Target, a type II toxin-antitoxin system RelE/ParE family toxin: MERYRVELLPAAYLDLDEIFDYIMAENPHAANEILESIMQSLERLENYPHSGAPLLDRSLKKFSFRMVIIDPYIAFYRFIGNQVIVYRILHGARNYSRLLKDMIE

Starting nanobody, numbered sequentially along the chain: QWQLVESGGGLVQAGGSLRLSCTASGFTVSDYMMGWYRQTAGNEREWVAFISLSGSLHYADSVKGRFTISRDNAKNTVYLQMNSLKPEDTAVYYCATFGPDPSRGGAPRWYWGQGTPVTVSS

The two are predicted to dock like this:
Amino acid sequence: MERYRVELLPAAYLDLDEIFDYIMAENPHAANEILESIMQSLERLENYPHSGAPLLDRSLKKFSFRMVIIDPYIAFYRFIGNQVIVYRILHGARNYSRLLKDMIE
Amino acid sequence: QWQLVESGGGLVQAGGSLRLSCTASGFTVSDYMMGWYRQTAGNEREWVAFISLSGSLHYADSVKGRFTISRDNAKNTVYLQMNSLKPEDTAVYYCATFGPDPSRGGAPRWYWGQGTPVTVSS
Repeated sequence: MERYRVELLPAAYLDLDEIFDYIMAENPHAANEILESIMQSLERLENYPHSGAPLLDRSLKKFSFRMVIIDPYIAFYRFIGNQVIVYRILHGARNYSRLLKDMIE
Repeated sequence: QWQLVESGGGLVQAGGSLRLSCTASGFTVSDYMMGWYRQTAGNEREWVAFISLSGSLHYADSVKGRFTISRDNAKNTVYLQMNSLKPEDTAVYYCATFGPDPSRGGAPRWYWGQGTPVTVSS
């Protein structure tokens, strides 16, 4: 089984801080569980880099983003140069199309 | 390489105070979330306090009003000021952060210090 590297961009680490900060304010006991769920979902991409659903947003489809759902969050990644690059980890209700365009453009 | 080193633990009588320090190397403490956890023998690590990048402070109910987390960026150090200590605060205290693991291409992991023991006697 081939293993691929998974890298989080600095913006994705800032997203993780925001998520943890938010969960700590609402439900401190759940905060570690949420981060663990996100980490486990991203670790799966080491073996299955194409397992995320393709992002079909018309303005972004040429960039081949894929999504991993860690309800209520979505990790947005691309598989480039035989590695997984995670751009953002955002709540699914956010306007992620604009945020992703700002990183690419 | 990222390291966290705790200090300041010791033996103290109930009602006393201690200040724990966590000095970081390999990263800047203001760039990543920082927290304090504690562990008694045979139990899971328990969250105590957290400081976010934006400076938001959070505390476990069991320590609210008695413990204060703070950050000194010039010394690259996070503190836990523990006042009005109780015997049930006896534990090994760990500093923790969450950041990239270069050996896994930058995938996220928790980083922990070795811990500093605190004993509160009655």

All structures and effects on binding are computed rather than measured.

## Candidate 1

Following H to Y at position 58 in CDR2, the nanobody is predicted to bind far more weakly. H58 hydrogen-bonds to target D21 and rests against M24 and A25. The variant cannot be placed reliably on the target, so the cause is unclear. The starting sequence remains the working design.

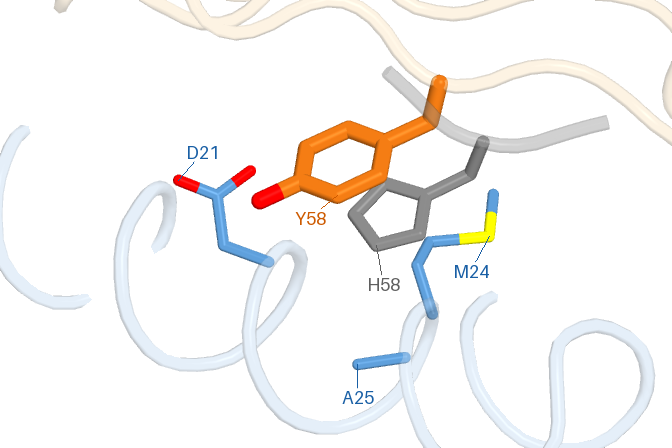
H to Y at position 58, with the old side chain gray, the new one orange, and target D21, M24 and A25 blue. Dashes in these pictures mark polar contacts in a single prediction; a bond that most other predictions lack is treated as absent in the text.

## Candidate 2

In modelled binding, the variant with S to R at position 52 in CDR2 is severely impaired. S52 sits against target D21. Arginine could in principle pair with that acid, but no dependable pose emerges, possibly because it is too long to fit.

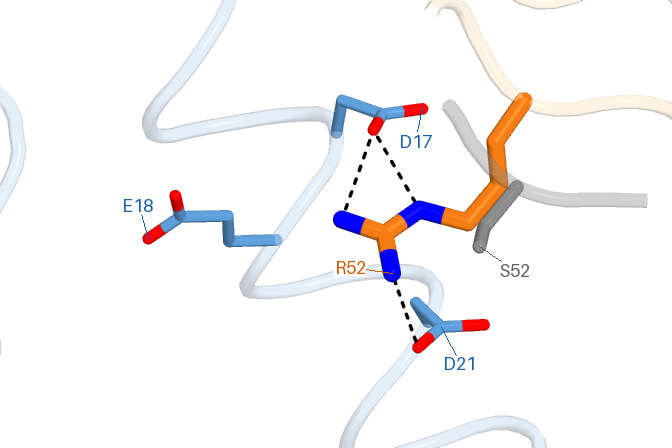
S to R at position 52, with target D17, E18 and D21.

## Candidate 3

Combining M to I at position 33 in CDR1 with R to K at position 109 in CDR3 is a large predicted gain for binding. I33 keeps methionine's contacts with target D17 and F20, adding packing and a backbone hydrogen bond to Y13. Where R109 only grazes target M39, K109 lies against it and forms a salt bridge with E43.

Nearby, binder S54 gains hydrogen bonds to target D17 and D21, while binder R104 loses its salt bridge with target E46. Neither mutation can be credited alone, and both enter the working design.

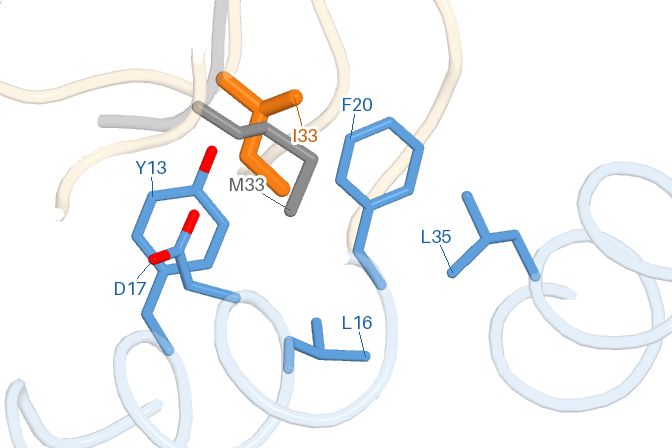
M to I at position 33, with target Y13, D17 and F20.

## Candidate 4

The computed effect of S to Y at position 52 is a sharp reduction in target engagement. In the working design, S52 hydrogen-bonds to target D21. The variant has no reliable pose, suggesting that tyrosine is too bulky despite also carrying a hydroxyl.

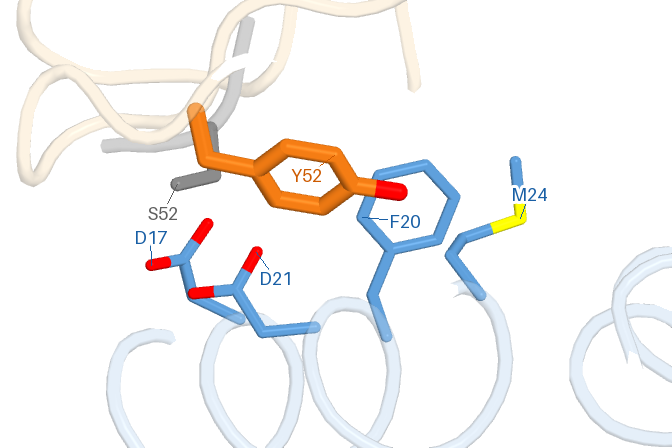
S to Y at position 52, overlaid on the earlier pose, with target D17, F20, D21 and M24.

## Candidate 5

Consider L to R at position 53 in CDR2, which is expected to worsen binding greatly. L53 lies against target Y13 and D17, with a backbone hydrogen bond to D17. The variant's placement is uncertain; a long, charged side chain may be a poor substitute for leucine's compact packing.

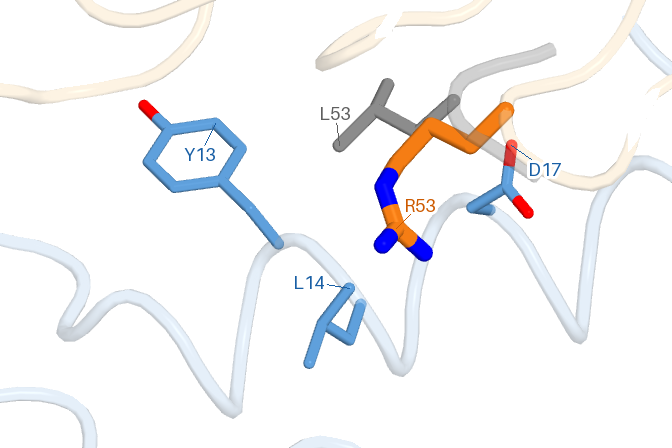
L to R at position 53, with target Y13, L14 and D17.

## Candidate 6

With G to A at position 105 in CDR3, predicted affinity sinks below that of the working design. Both residues only brush target R5 and V6, but binder P108 and K109 lose their packing against target L16 and M39, respectively. The added methyl group may alter the loop's shape.

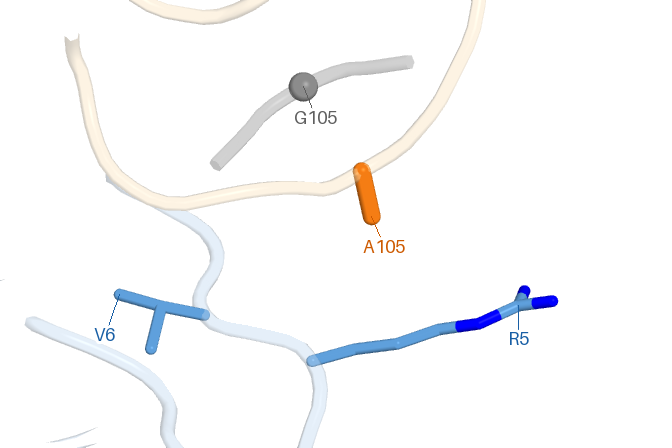
G to A at position 105, with target R5 and V6.

## Candidate 7

Following I to M at position 33 and S to L at position 52, the nanobody is predicted to bind more weakly. M33 keeps target F20 but loses Y13 and D17. L52 touches target F20 and D21 without serine's hydrogen bond, and binder S54 loses its bonds to target D17 and D21. Either mutation could be responsible.

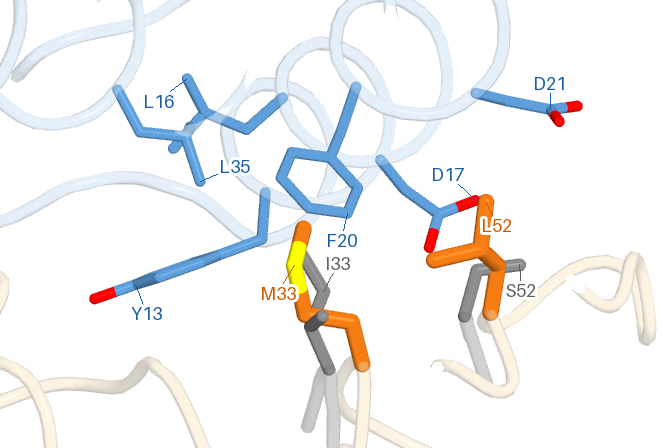
I to M at position 33 and S to L at position 52, with target Y13, D17, F20 and D21.

## Candidate 8

In modelled binding, the CDR3 variant with P to L at position 100 and G to S at position 106 is impaired. Residue 100 trades target Y13 for R5. S106 keeps the backbone bond to target V6 and adds a hydrogen bond to E46, but binder F98 leaves target L35. The pair appears to rearrange the loop unfavorably.

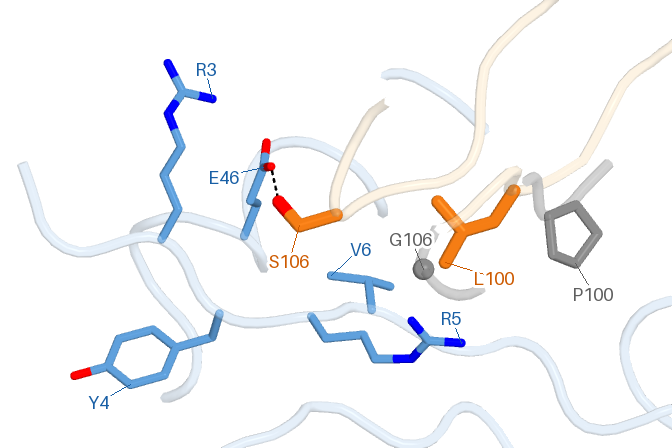
P to L at position 100 and G to S at position 106, with the old binder overlaid on the new pose near target R5, V6 and E46.

## Candidate 9

Y to L at position 32 in CDR1 is a predicted loss for binding. Y32 rests against target Y13, whereas L32 makes no stable contact. Binder I33 also loses its hold on target Y13 and D17, so tyrosine may help seat its neighbor.

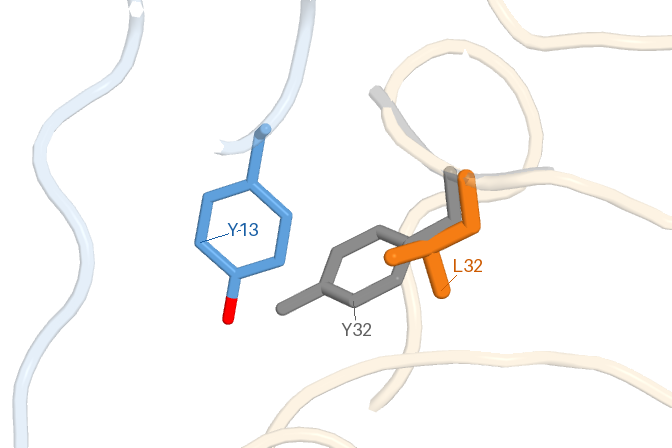
Y to L at position 32, with target Y13.

## Candidate 10

The computed effect of S to R at position 52, now alongside binder I33 and K109, is a steep drop in target engagement. The serine that hydrogen-bonds to target D21 is gone and no convincing pose forms, again consistent with limited room.

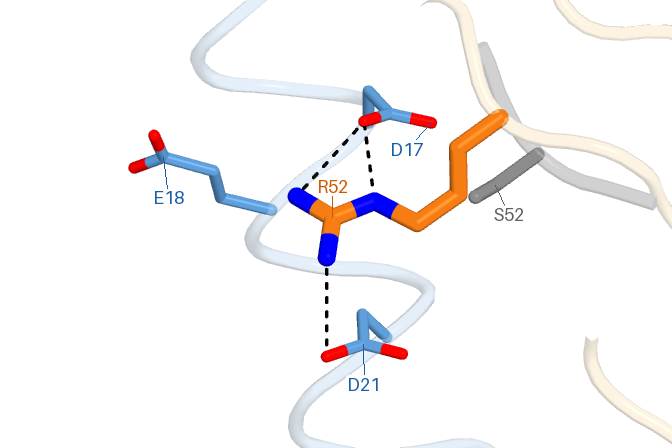
S to R at position 52, with target D17, E18 and D21.

## Candidate 11

Consider F to W at position 50 in CDR2, which is expected to worsen binding. Both rings contact target F20, but binder I33 loses that contact and binder S52 loses its hydrogen bond to target D21. The larger ring probably displaces its neighbors.

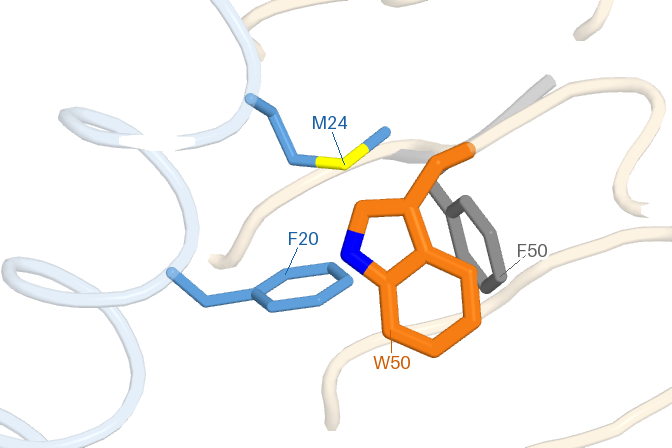
F to W at position 50, with target F20 and M24.

## Candidate 12

With H to Y at position 58 and G to K at position 106, predicted affinity falls below that of the working design. Y58 retains histidine's contacts with target D21 and M24 and adds F20. K106 touches target E46, but loses glycine's backbone bond to V6 and brings a positive charge near R3, where repulsion is plausible.

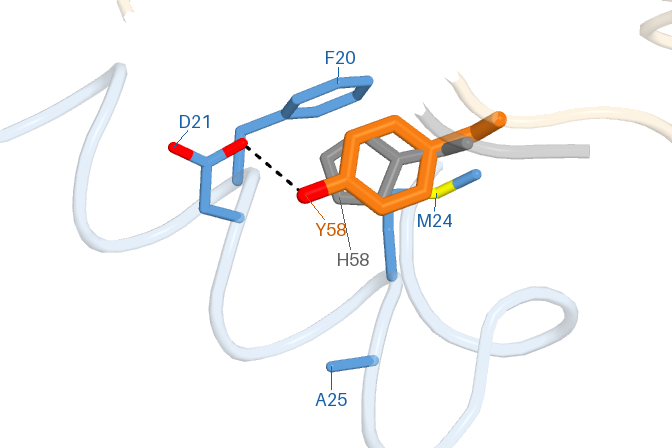
H to Y at position 58, with target F20, D21 and M24.

## Candidate 13

Following H to Y at position 58 alone, the nanobody is predicted to bind about as strongly as before. Y58 adds contact with target F20 and a hydrogen bond to the D21 backbone, while binder I33 loses packing against target Y13.

This points to K106 as the likely liability in candidate 12. The contrast with candidate 1 suggests that tolerance of Y58 depends on the rest of the binder. The working design keeps H58.

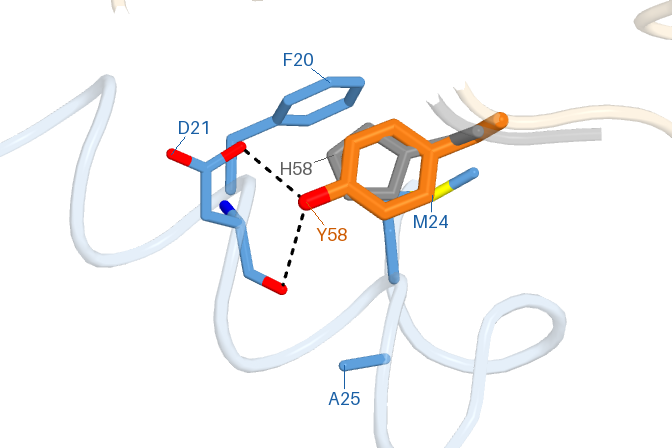
H to Y at position 58, with target F20, D21, M24 and A25.

## Candidate 14

In modelled binding, the variant with L to Y at position 53 is severely impaired. Leucine fits against target Y13 and D17, whereas tyrosine gives no trustworthy pose. A rigid ring may be too large here.

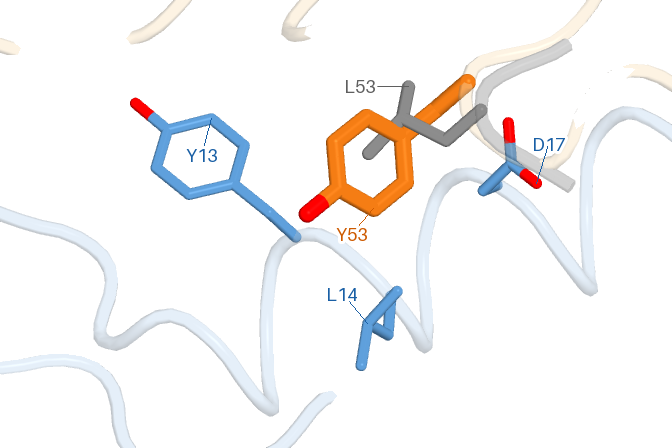
L to Y at position 53, with target Y13, L14 and D17.

## Candidate 15

L to F at position 53 is a large predicted loss for binding. F53 preserves leucine's contacts with target Y13 and D17, but binder Y32 and I33 both lose target Y13. The ring seems to be accommodated at the expense of CDR1.

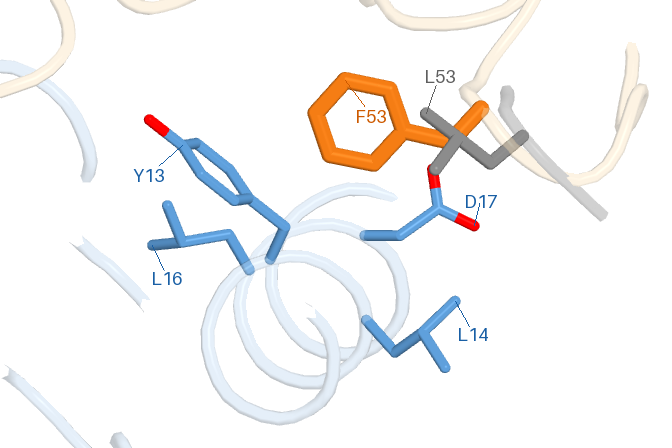
L to F at position 53, with target Y13, L14, L16 and D17.

## Candidate 16

The computed effect of Y to F at position 32 is much weaker target engagement, with no reliable pose. Only a hydroxyl is removed, and the packing of Y32 against target Y13 does not explain so large an effect.

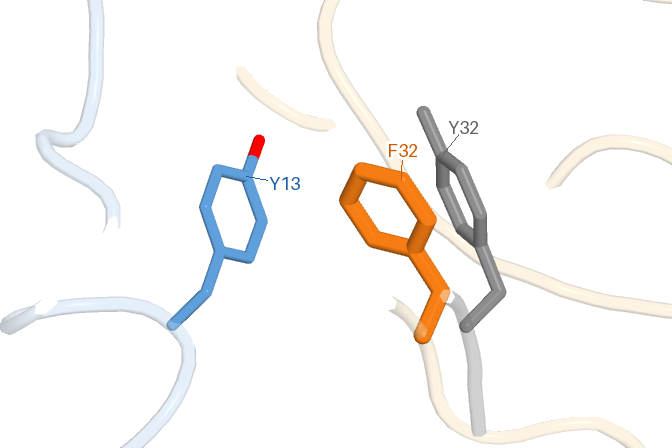
Y to F at position 32, with target Y13.

## Candidate 17

Consider G to N at position 105, which is expected to worsen binding greatly. G105 hardly meets target R5 and V6, and the variant cannot be positioned with confidence. As with alanine, the loop may need a backbone shape that glycine adopts more easily.

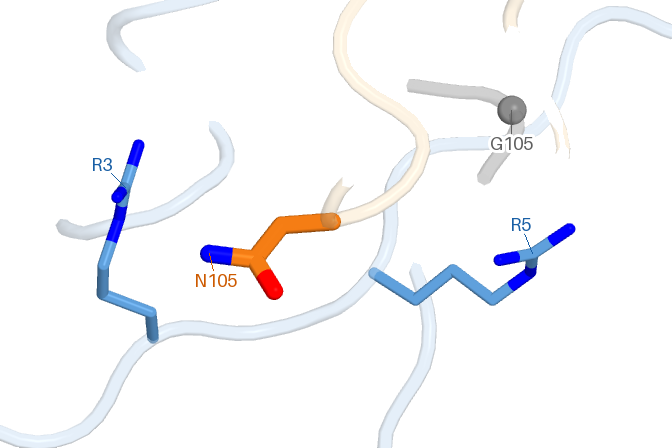
G to N at position 105, overlaid on the earlier pose, with target R3 and R5.

## Candidate 18

With P to A at position 100, predicted affinity rises above that of the working design. Proline's packing against target Y13 gives way to a backbone hydrogen bond. Binder P102, R104 and G105 gain backbone bonds to target R5, R3 and V6, respectively, although binder I33 loses target Y13 and D17.

Removing the proline ring frees a backbone NH and may let CDR3 settle along the target. A100 joins the working design.

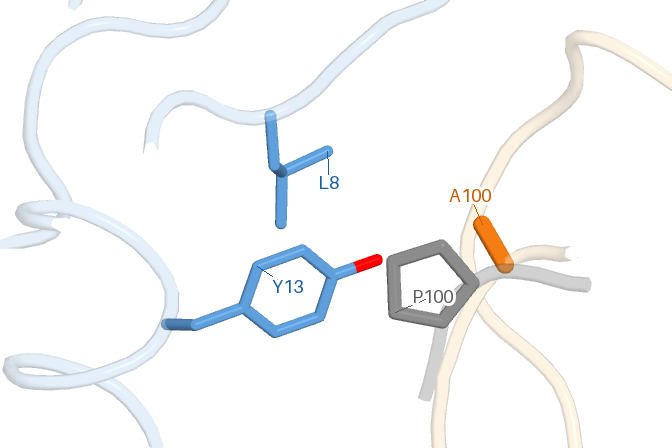
P to A at position 100, with target L8 and Y13.

## Candidate 19

Following L to I at position 53, the nanobody is predicted to bind more strongly. At this stage L53 contacts only target D17. I53 keeps that packing and backbone bond and also reaches target Y13, while binder S54 gains a hydrogen bond to target D17. Branching closer to the backbone probably improves the fit without adding bulk, and I53 is retained.

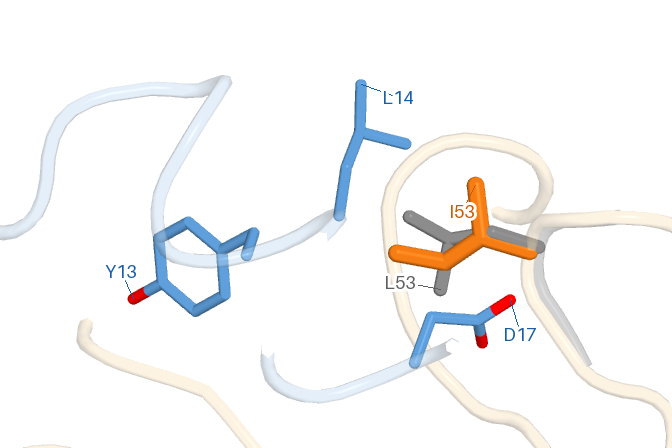
L to I at position 53, with target Y13, L14 and D17.

## What the predictions favor

The best design carries I33, I53, A100 and K109, and is predicted to bind far better than the starting nanobody, with a confidently modelled interface.

Final sequence: QWQLVESGGGLVQAGGSLRLSCTASGFTVSDYIMGWYRQTAGNEREWVAFISISGSLHYADSVKGRFTISRDNAKNTVYLQMNSLKPEDTAVYYCATFGADPSRGGAPKWYWGQGTPVTVSS

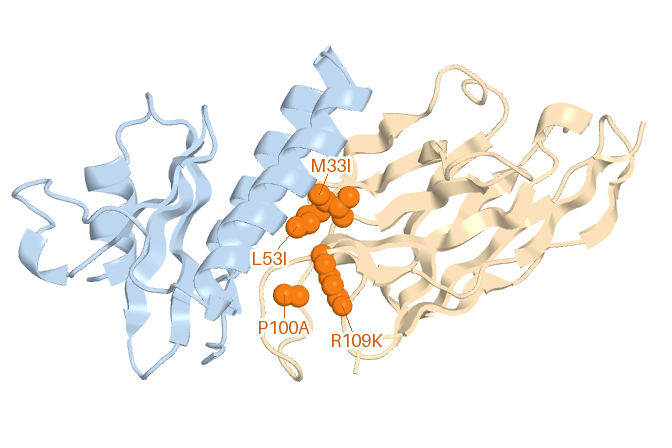
The final complex, with the target pale blue, the binder pale orange, and side chains that differ from the start as orange spheres.

The predictions favor nonpolar and aromatic cover for the target's helices: binder Y32 and I53 on target Y13, binder I33 and F50 on target F20, binder W47 on target M24, and binder F98 and W110 on target L35. The acidic target residues D17 and D21 are served by hydrogen bonds from binder S52, S54, S56 and H58. In CDR3, alanine at 100 and glycines at 105 and 106 suit a loop that bonds through its backbone to target Y13, R5 and V6. I33 and K109 are supported only as a pair, and K109 is not among the final contacts.

The predictions disfavor large residues at binder position 52, aromatic rings or arginine at 53, tryptophan at 50, leucine or phenylalanine at 32, added side chains at 105, and probably lysine at 106.